# Reading a Nanobody Interface on an Acidic Helix

## The target and its site

The target is a DNA polymerase beta domain protein region from bacteria, possibly one domain of a longer protein. The binder is a nanobody, a single antibody domain that usually meets its target through three loops, CDR1, CDR2 and CDR3. Residues are numbered sequentially along each chain as shown, not by an antibody scheme.

Target sequence: MTPSIESDPILRAFLERIASVRPLIKRIVLFGSRARGTHRSDSDYDVLLVVSRKDDALLDVLYDAVMDVLLEHGRLVSLKVFPEREFSRLQSLRSPFMEHVNREGVLIG

Starting nanobody: EVQLVESGGGLVQTGDSLRLSCAASGSDFKFFPMAWFRQAPGKQRELVARVSIAGKTTYADFAKVRFTISRDTAKQTVYLQMSSLRPEDTAVYYCAVLGESGFYWGQGTQVTVSS

Predicted starting complex, target first:
Amino acid sequence: MTPSIESDPILRAFLERIASVRPLIKRIVLFGSRARGTHRSDSDYDVLLVVSRKDDALLDVLYDAVMDVLLEHGRLVSLKVFPEREFSRLQSLRSPFMEHVNREGVLIG
Amino acid sequence: EVQLVESGGGLVQTGDSLRLSCAASGSDFKFFPMAWFRQAPGKQRELVARVSIAGKTTYADFAKVRFTISRDTAKQTVYLQMSSLRPEDTAVYYCAVLGESGFYWGQGTQVTVSS
Repeated sequence: MTPSIESDPILRAFLERIASVRPLIKRIVLFGSRARGTHRSDSDYDVLLVVSRKDDALLDVLYDAVMDVLLEHGRLVSLKVFPEREFSRLQSLRSPFMEHVNREGVLIG
Repeated sequence: EVQLVESGGGLVQTGDSLRLSCAASGSDFKFFPMAWFRQAPGKQRELVARVSIAGKTTYADFAKVRFTISRDTAKQTVYLQMSSLRPEDTAVYYCAVLGESGFYWGQGTQVTVSS
């Protein structure tokens, strides 16, 4: 992970706000323009989360964190949330989306 | 497939009230947070208010006295009651919901507040 991504205040704020559910999260991957370094200053943060199970309590924490970051910092963390089984299935299918994530994604958690 | 339809915008005078509505169709959204955003010309889209799955509400500073967000989960509808409107509230107001694969946005409803 590059130093600029490690020190990004938006990503740090998001990661801090989801700390209570971190044991349920298997993987956190930044992708899209911010992972490539081709973003504009107002670009969203595209973040993929692989979770053990997609239940209401987990989703509430994740999306509250998204909204809190947007309220406090003015930037949108755009989540794609996959259960581990579904992520594994999409990986094995080598979909265009998954190829993009695998090639350019940056593991941040 | 998810569709969000905003309504209730229009041209009003300073000091007026408006109630915006956002109806969701296509999927059951009672399990996802809903929010209102706004975007004035030349500005970033900014959060106005949100309501969590559990019903917790949060407001931007400019909104916390004058605006109220509420949700009718049976109707899959979120409302924004705006009072004491000012010219700086002029913007396109967007409804948002976090669905199964990310955010879904409505097309927006224009609110224009004349002095």

The site is mostly one helical stretch of the target, from Asp56 to Leu71. Four aspartates, Asp56, Asp60, Asp64 and Asp68, recur every four residues, roughly one helical turn apart. Among them lie nonpolar or aromatic residues: Ala57, Leu59, Tyr63, Val66, Met67, Leu70 and Leu71. Leu76 and Lys80, on strands, and Lys54, in a loop, complete the patch. It therefore offers both negative charge and greasy surface.

Every structure here is a computer model, and every verdict on binding is a computed prediction, not a laboratory measurement. The starting nanobody has no reliably placed pose on the target, so its contacts cannot be described. Each step changes one or two residues of the running best.

## CDR1 and the far side of CDR2

Step 1 makes two mutations in the binder, Pro33→Arg in CDR1 and Tyr59→Phe in CDR2. Predicted affinity stays about level, and the starting design remains the running best. The model places neither version reliably, so there are no contacts with which to explain the result. Arginine adds positive charge and phenylalanine removes a hydroxyl, but this step cannot show whether either matters.

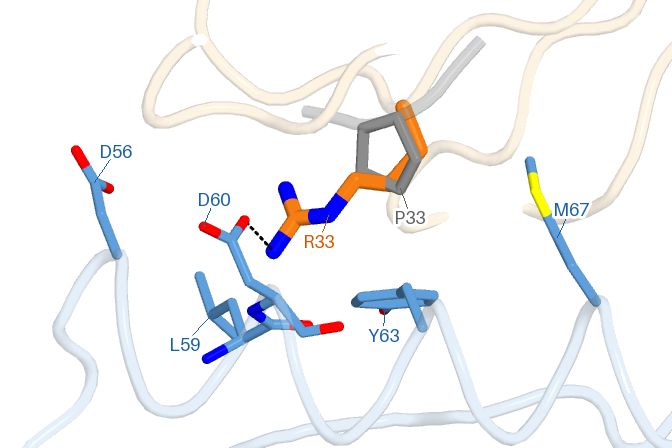
Close-up of Pro33→Arg, with the old side chain gray, the new one orange, and target residues Asp56, Leu59, Asp60, Tyr63 and Met67 blue. Each close-up shows one of several predicted models, with close polar atoms joined by dashes; the text counts only contacts that most of the models share.

## The tip of CDR2 and the CDR3 loop

Step 2 pairs Ala54→Arg in CDR2 with Ser101→Gly in CDR3. The modelled interface improves, and both mutations are carried forward. A pose now emerges: the binder's Arg54 packs against the target's Asp56, Ala57 and Asp60, while Gly101 only grazes Ser78, Leu79 and Lys80. A positive side chain between two aspartates is a likely contributor, though the pair was tested together and the credit cannot be divided.

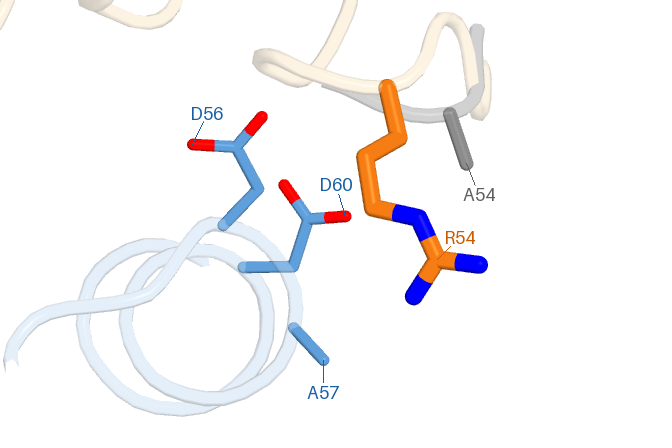
Close-up of Ala54→Arg beside target residues Asp56, Ala57 and Asp60.

Step 3 returns to the same CDR3 position with Gly101→Thr. Predicted affinity falls, and the running best keeps Gly101. The glycine had only light contact with Ser78, Leu79 and Lys80, and with threonine the model loses its reliable pose altogether. Threonine's extra bulk may be unwelcome here, but with no dependable contacts to compare, that is a tentative reading.

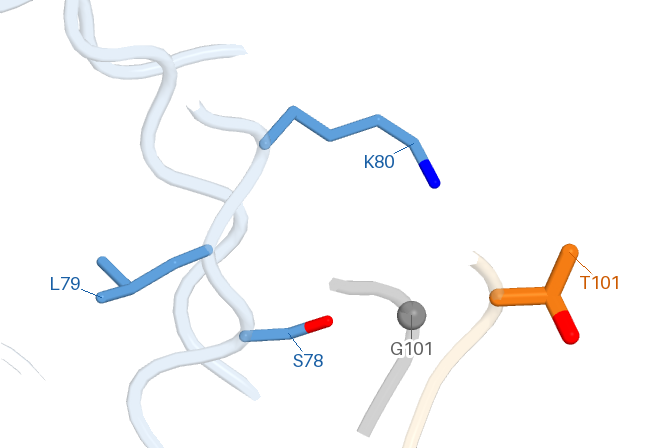
Close-up of Gly101→Thr, laid onto the earlier design's pose, with target residues Ser78, Leu79 and Lys80.

Step 4 changes two nonpolar CDR3 residues, Leu98→Ile and Phe103→Leu. Together they are expected to help, and both join the running best. Ile98 keeps the contacts of Leu98 with the target's Tyr63, Val66 and Met67. Leu103 still packs on Leu70 and Leu76 but gives up Phe103's contact with Met67. The contact list is slightly shorter, so it does not explain the gain; it shows only that both positions remain greasy.

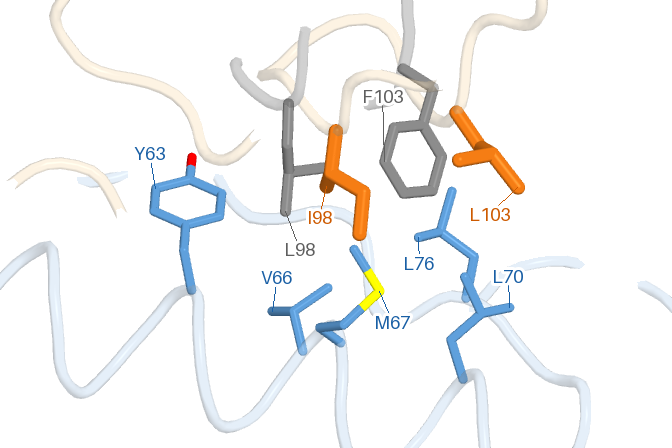
Close-up of Leu98→Ile and Phe103→Leu with target residues Tyr63, Val66, Met67, Leu70 and Leu76.

Step 5 tries Ile98→Leu and Leu103→Lys. The modelled interface deteriorates, and neither mutation is kept. Leu98 holds Tyr63 and Met67 but loses Val66, while Lys103 still lies against Leu70 and Leu76. Elsewhere Phe37 gains Met67 and Arg50 gains a salt bridge with Asp64, yet these do not rescue the prediction. A plausible reason is that lysine sets a charge against two leucines, although the change at 98 may contribute.

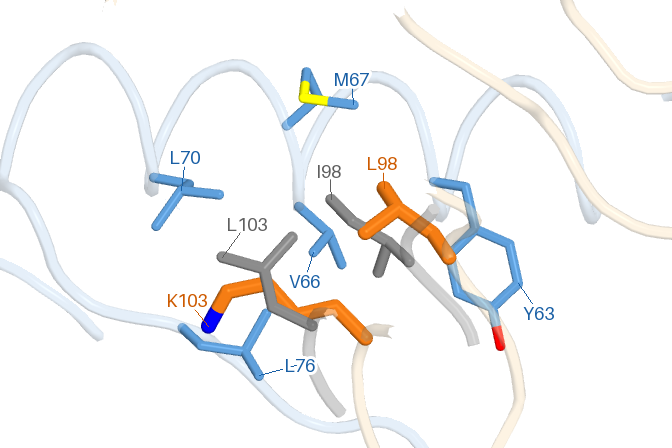
Close-up of Ile98→Leu and Leu103→Lys with target residues Tyr63, Val66, Met67, Leu70 and Leu76.

## CDR2 along the aspartates

Step 6 is a single mutation in CDR2, Ser52→Tyr. Predicted affinity falls sharply, and Ser52 stays. In the running best this small residue hydrogen-bonds to the target's Asp60; with tyrosine, no dependable pose remains. The large aromatic ring is probably too bulky for this position.

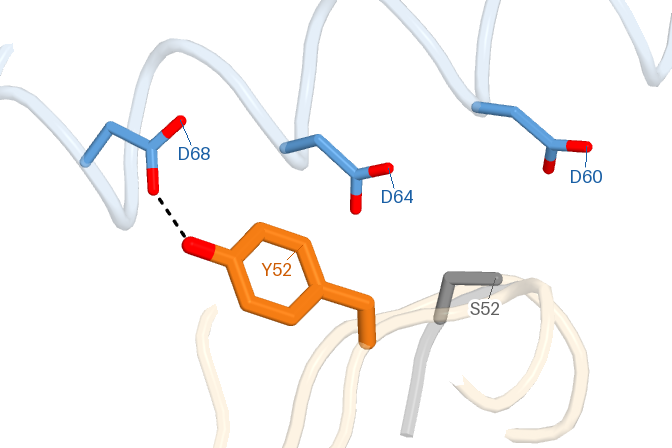
Close-up of Ser52→Tyr with target residues Asp60, Asp64 and Asp68.

Step 7 combines Arg54→Trp in CDR2 with Gly102→Asn in CDR3. The pair is expected to hurt, and the running best is unchanged. Arg54 had packed on Asp56, Ala57 and Asp60, with a salt bridge and a backbone hydrogen bond to Asp60. Trp54 keeps the packing but loses both of those bonds, and Asn102 loses Gly102's faint touch on Leu76 and Ser78. New contacts from Ala35 to Met67 and from Arg50 to Asp64 do not compensate. Tryptophan has size but no positive charge to offer the aspartates, which may explain part of the loss.

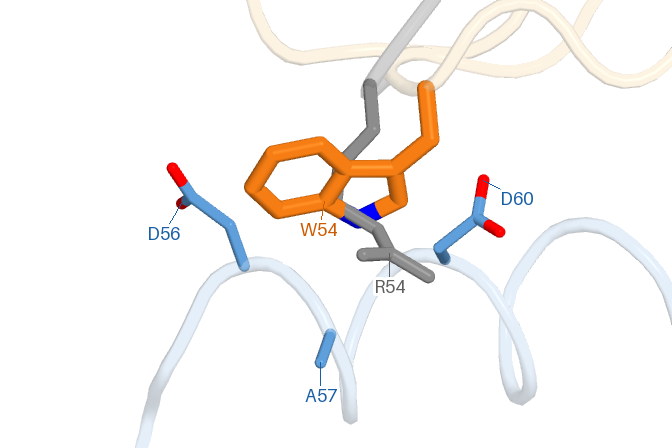
Close-up of Arg54→Trp with target residues Asp56, Ala57 and Asp60.

## CDR1 over Tyr63 and Met67

Step 8 makes one mutation in CDR1, Pro33→Val. The modelled interface improves greatly, and Val33 enters the running best. Pro33 packed on the target's Tyr63; Val33 packs on both Tyr63 and Met67. Nearby, Lys30 gains a salt bridge with Asp56 and Phe32 gains packing on Leu59, while Ile98 lets go of Val66. The added nonpolar contact with Met67 likely contributes, alongside these shifts in neighbouring residues.

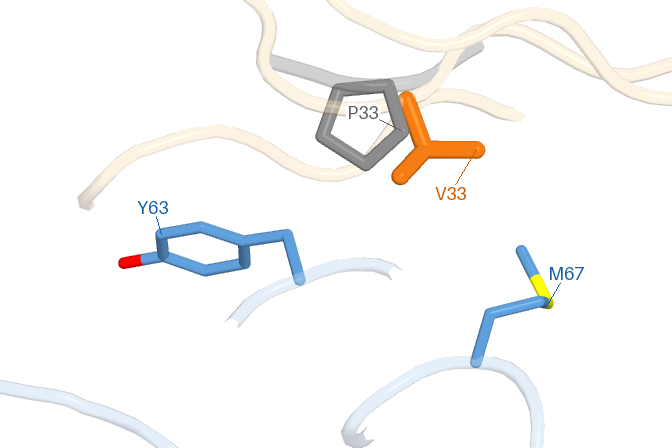
Close-up of Pro33→Val with target residues Tyr63 and Met67.

Step 9 joins Phe32→Leu in CDR1 to Arg54→Gly in CDR2. Predicted affinity falls, and both mutations are dropped. Leu32 retains Phe32's contacts with Leu59 and Tyr63. Gly54 keeps only the backbone hydrogen bond to Asp60, losing the arginine's packing and salt bridge. Val33 also loses Met67, and Ile53 loses Leu59 and its own backbone bond to Asp60, while Ile98 regains Val66. The missing positive side chain at 54 is the likelier cause, but the pair does not prove it.

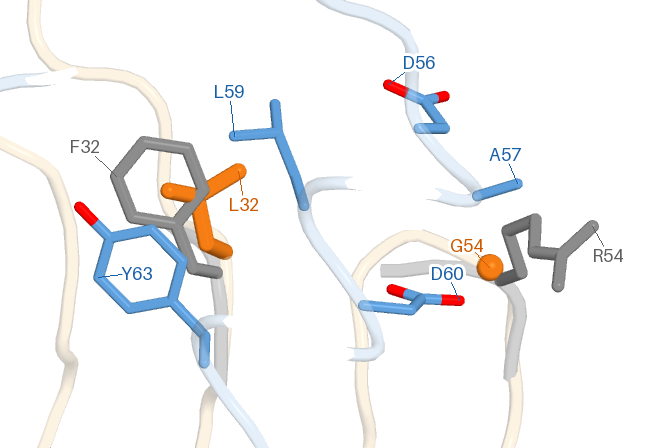
Close-up of Phe32→Leu and Arg54→Gly with target residues Asp56, Ala57, Leu59, Asp60 and Tyr63.

## The middle of CDR2 and its neighbours

Step 10 is Ile53→Asp, alone in CDR2. It is expected to hurt badly, and Ile53 stays. Ile53 packs on the target's Asp56 and Leu59 and makes a backbone hydrogen bond to Asp60. Asp53 instead brings a negative charge close to Asp56 and Asp60, and repulsion between like charges is the natural inference. Lys30's salt bridge with Asp56 and Ser52's hydrogen bond to Asp60 disappear too.

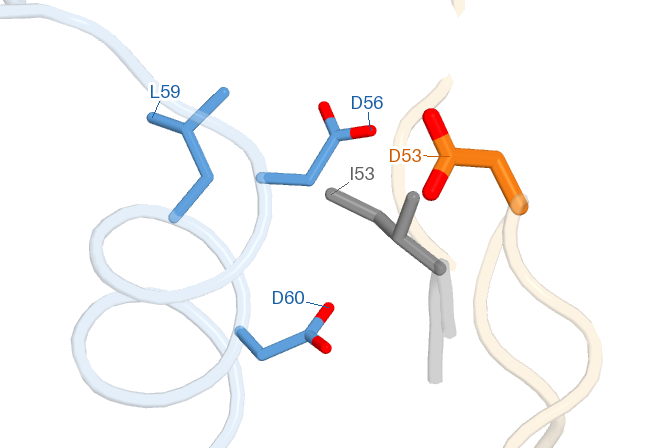
Close-up of Ile53→Asp with target residues Asp56, Leu59 and Asp60.

Step 11 tests Ile53→Leu with Lys56→Ile, both in CDR2. The modelled interface holds about steady, so the running best stays as it was. Leu53 reproduces every listed contact of Ile53. Ile56 gives up Lys56's salt bridge with Asp64 for a faint touch on Asp60. That salt bridge may be worth little here, or leucine may offset its loss; the pair cannot say which.

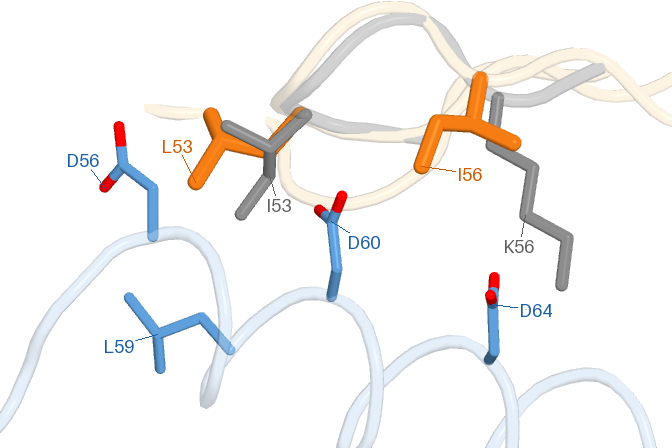
Close-up of Ile53→Leu and Lys56→Ile with target residues Asp56, Leu59, Asp60 and Asp64.

Step 12 moves to CDR3 with Gly102→Leu and Leu103→Ile. Predicted affinity falls, and neither is retained. Leu102 touches Leu76 as lightly as Gly102 did, but Ile103 only skims Leu70 and Leu76, where Leu103 packed firmly. A new backbone hydrogen bond from Gly101 to Ser78 does not make up the difference. Weaker nonpolar packing at 103 is a reasonable suspect.

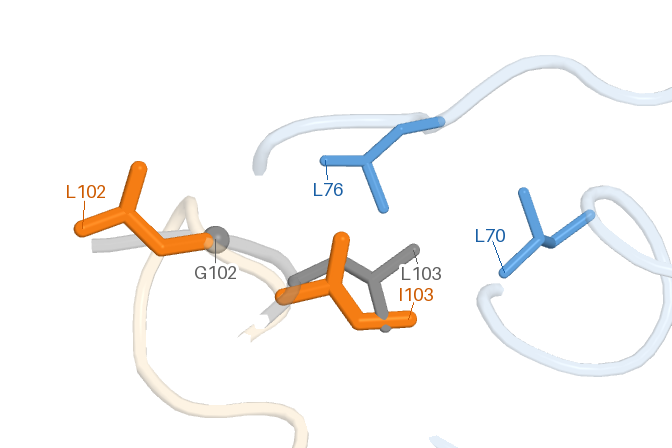
Close-up of Gly102→Leu and Leu103→Ile with target residues Leu70 and Leu76.

Step 13 makes the CDR1 mutation Phe32→Ser. Predicted affinity is about the same, and Phe32 remains in the running best. Serine makes no lasting contact where Phe32 packed on Leu59 and Tyr63. Lys30's salt bridge and Val33's contact with Met67 also go, while Phe31 gains Asp56 and Ile53 gains Asp60 and Tyr63. These new contacts may offset the losses.

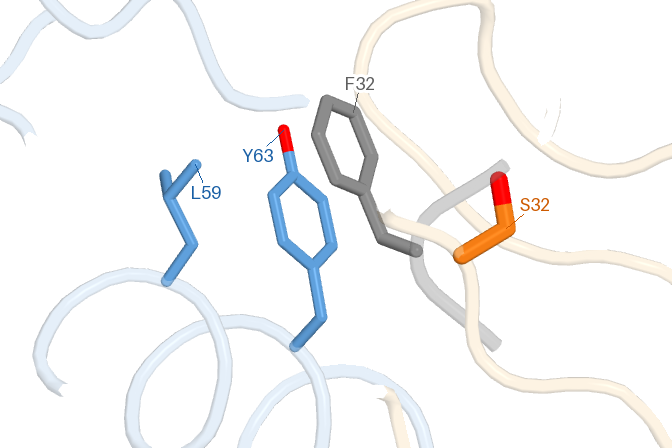
Close-up of Phe32→Ser with target residues Leu59 and Tyr63.

Step 14 pairs Ile53→Leu with Leu103→Asp in CDR3. The modelled interface deteriorates severely, and both are rejected. Leu53 keeps Asp56 and the backbone bond to Asp60 but loses Leu59; Asp103 barely meets Leu70 and Leu76; Arg54 loses its salt bridge. Since Ile53→Leu was tolerated in step 11, suspicion falls on a charged aspartate facing leucines.

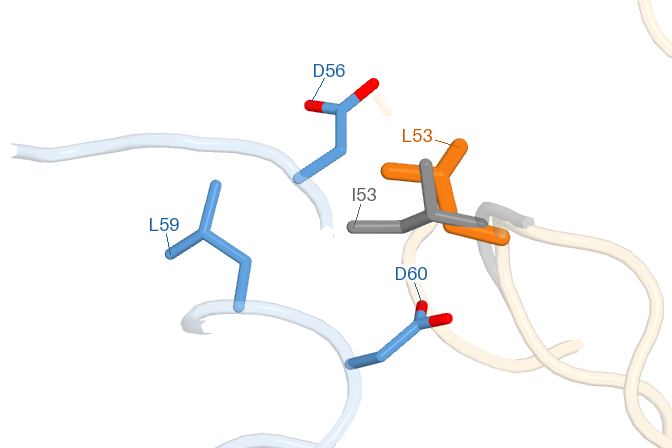
Close-up of Ile53→Leu with target residues Asp56, Leu59 and Asp60.

Step 15 pairs Ile53→Val with Leu103→Arg. Again a large drop is predicted, and the running best stands. Val53 loses Leu59, and Arg103 keeps Leu70 but not Leu76. Phe32 loses both its contacts and Lys30 its salt bridge, despite new contacts from Phe31 and Glu100. Charge against the leucines is again a likely problem, with the smaller valine a possible second one.

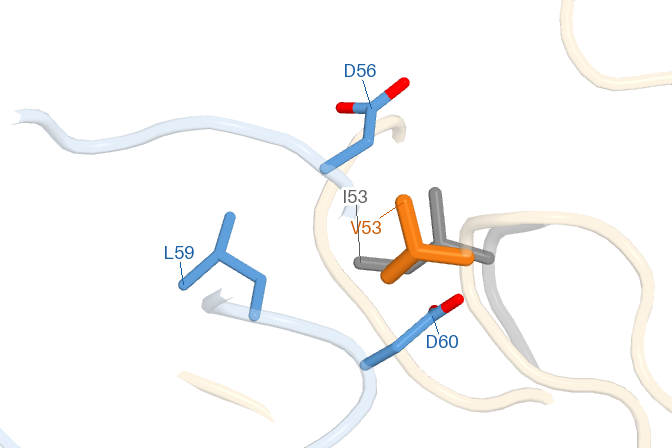
Close-up of Ile53→Val with target residues Asp56, Leu59 and Asp60.

Step 16 changes adjacent CDR2 residues, Ser52→Leu and Ile53→Leu. Predicted affinity rises, and both mutations are adopted. Leu52 trades Ser52's hydrogen bond to Asp60 for packing on Asp60 and Asp64, while Leu53 keeps all of Ile53's contacts. The extra nonpolar bulk at 52 may help, but the two changes are not separated.

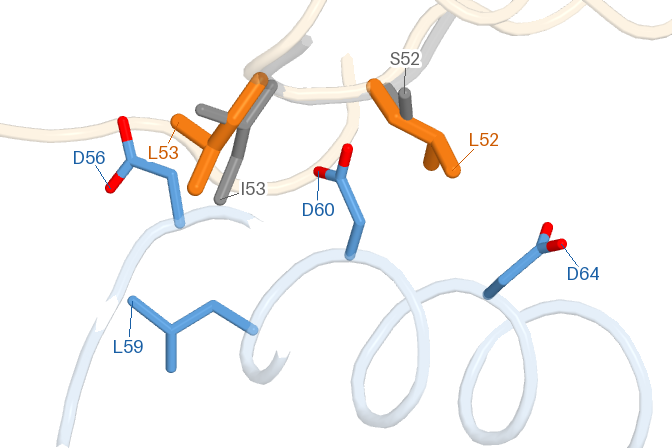
Close-up of Ser52→Leu and Ile53→Leu with target residues Asp56, Leu59, Asp60 and Asp64.

## The assembled interface

The design from step 16 is the overall best, with a large predicted improvement over the start and a confidently modelled interface.

Final nanobody: EVQLVESGGGLVQTGDSLRLSCAASGSDFKFFVMAWFRQAPGKQRELVARVLLRGKTTYADFAKVRFTISRDTAKQTVYLQMSSLRPEDTAVYYCAVIGEGGLYWGQGTQVTVSS

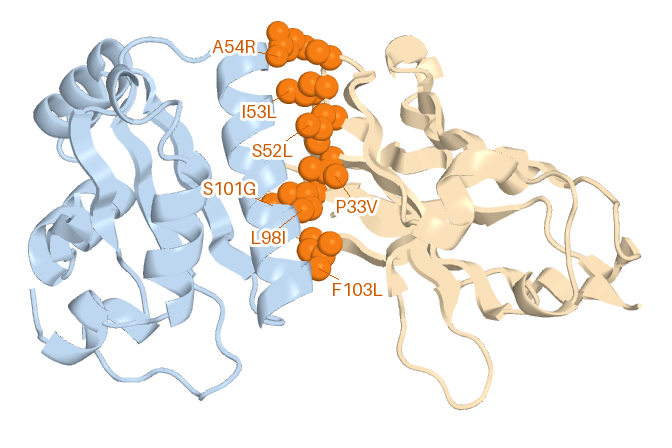
The whole final complex, with the target pale blue, the binder pale orange, and side chains that differ from the start shown as orange spheres.

## What this target wants from a binder

The predictions favor a binder that answers the aspartates with positive charge and the greasy patches with compact nonpolar side chains. At 54, arginine suits Asp56 and Asp60; tryptophan and glycine both accompany losses, though each arrived with another mutation. Arg50 bridges Asp64 and Asp68 in the final model, and Lys30 bridges Asp56, but neither was mutated. Lys56 also bridges Asp64, yet its replacement, paired with Ile53→Leu, brought no clear change.

At 33, valine is clearly favored over proline, against Tyr63 and Met67. At 53, isoleucine and leucine both look acceptable, while aspartate is strongly disfavored. At 52, leucine looks promising, though tested only with a partner, and tyrosine is best avoided. Phe32 makes good contacts, but serine does about as well in the prediction.

In CDR3, position 103 favors leucine against Leu70 and Leu76. Lysine, arginine, aspartate and even isoleucine all appear in losing pairs, so charge there is a poor bet. Position 98 stays nonpolar throughout, without settling isoleucine against leucine. Glycine is favored over threonine at 101, and keeping it at 102 is the cautious choice. Above all, avoid negative charge facing the aspartates and bulk where the modelled pose cannot absorb it.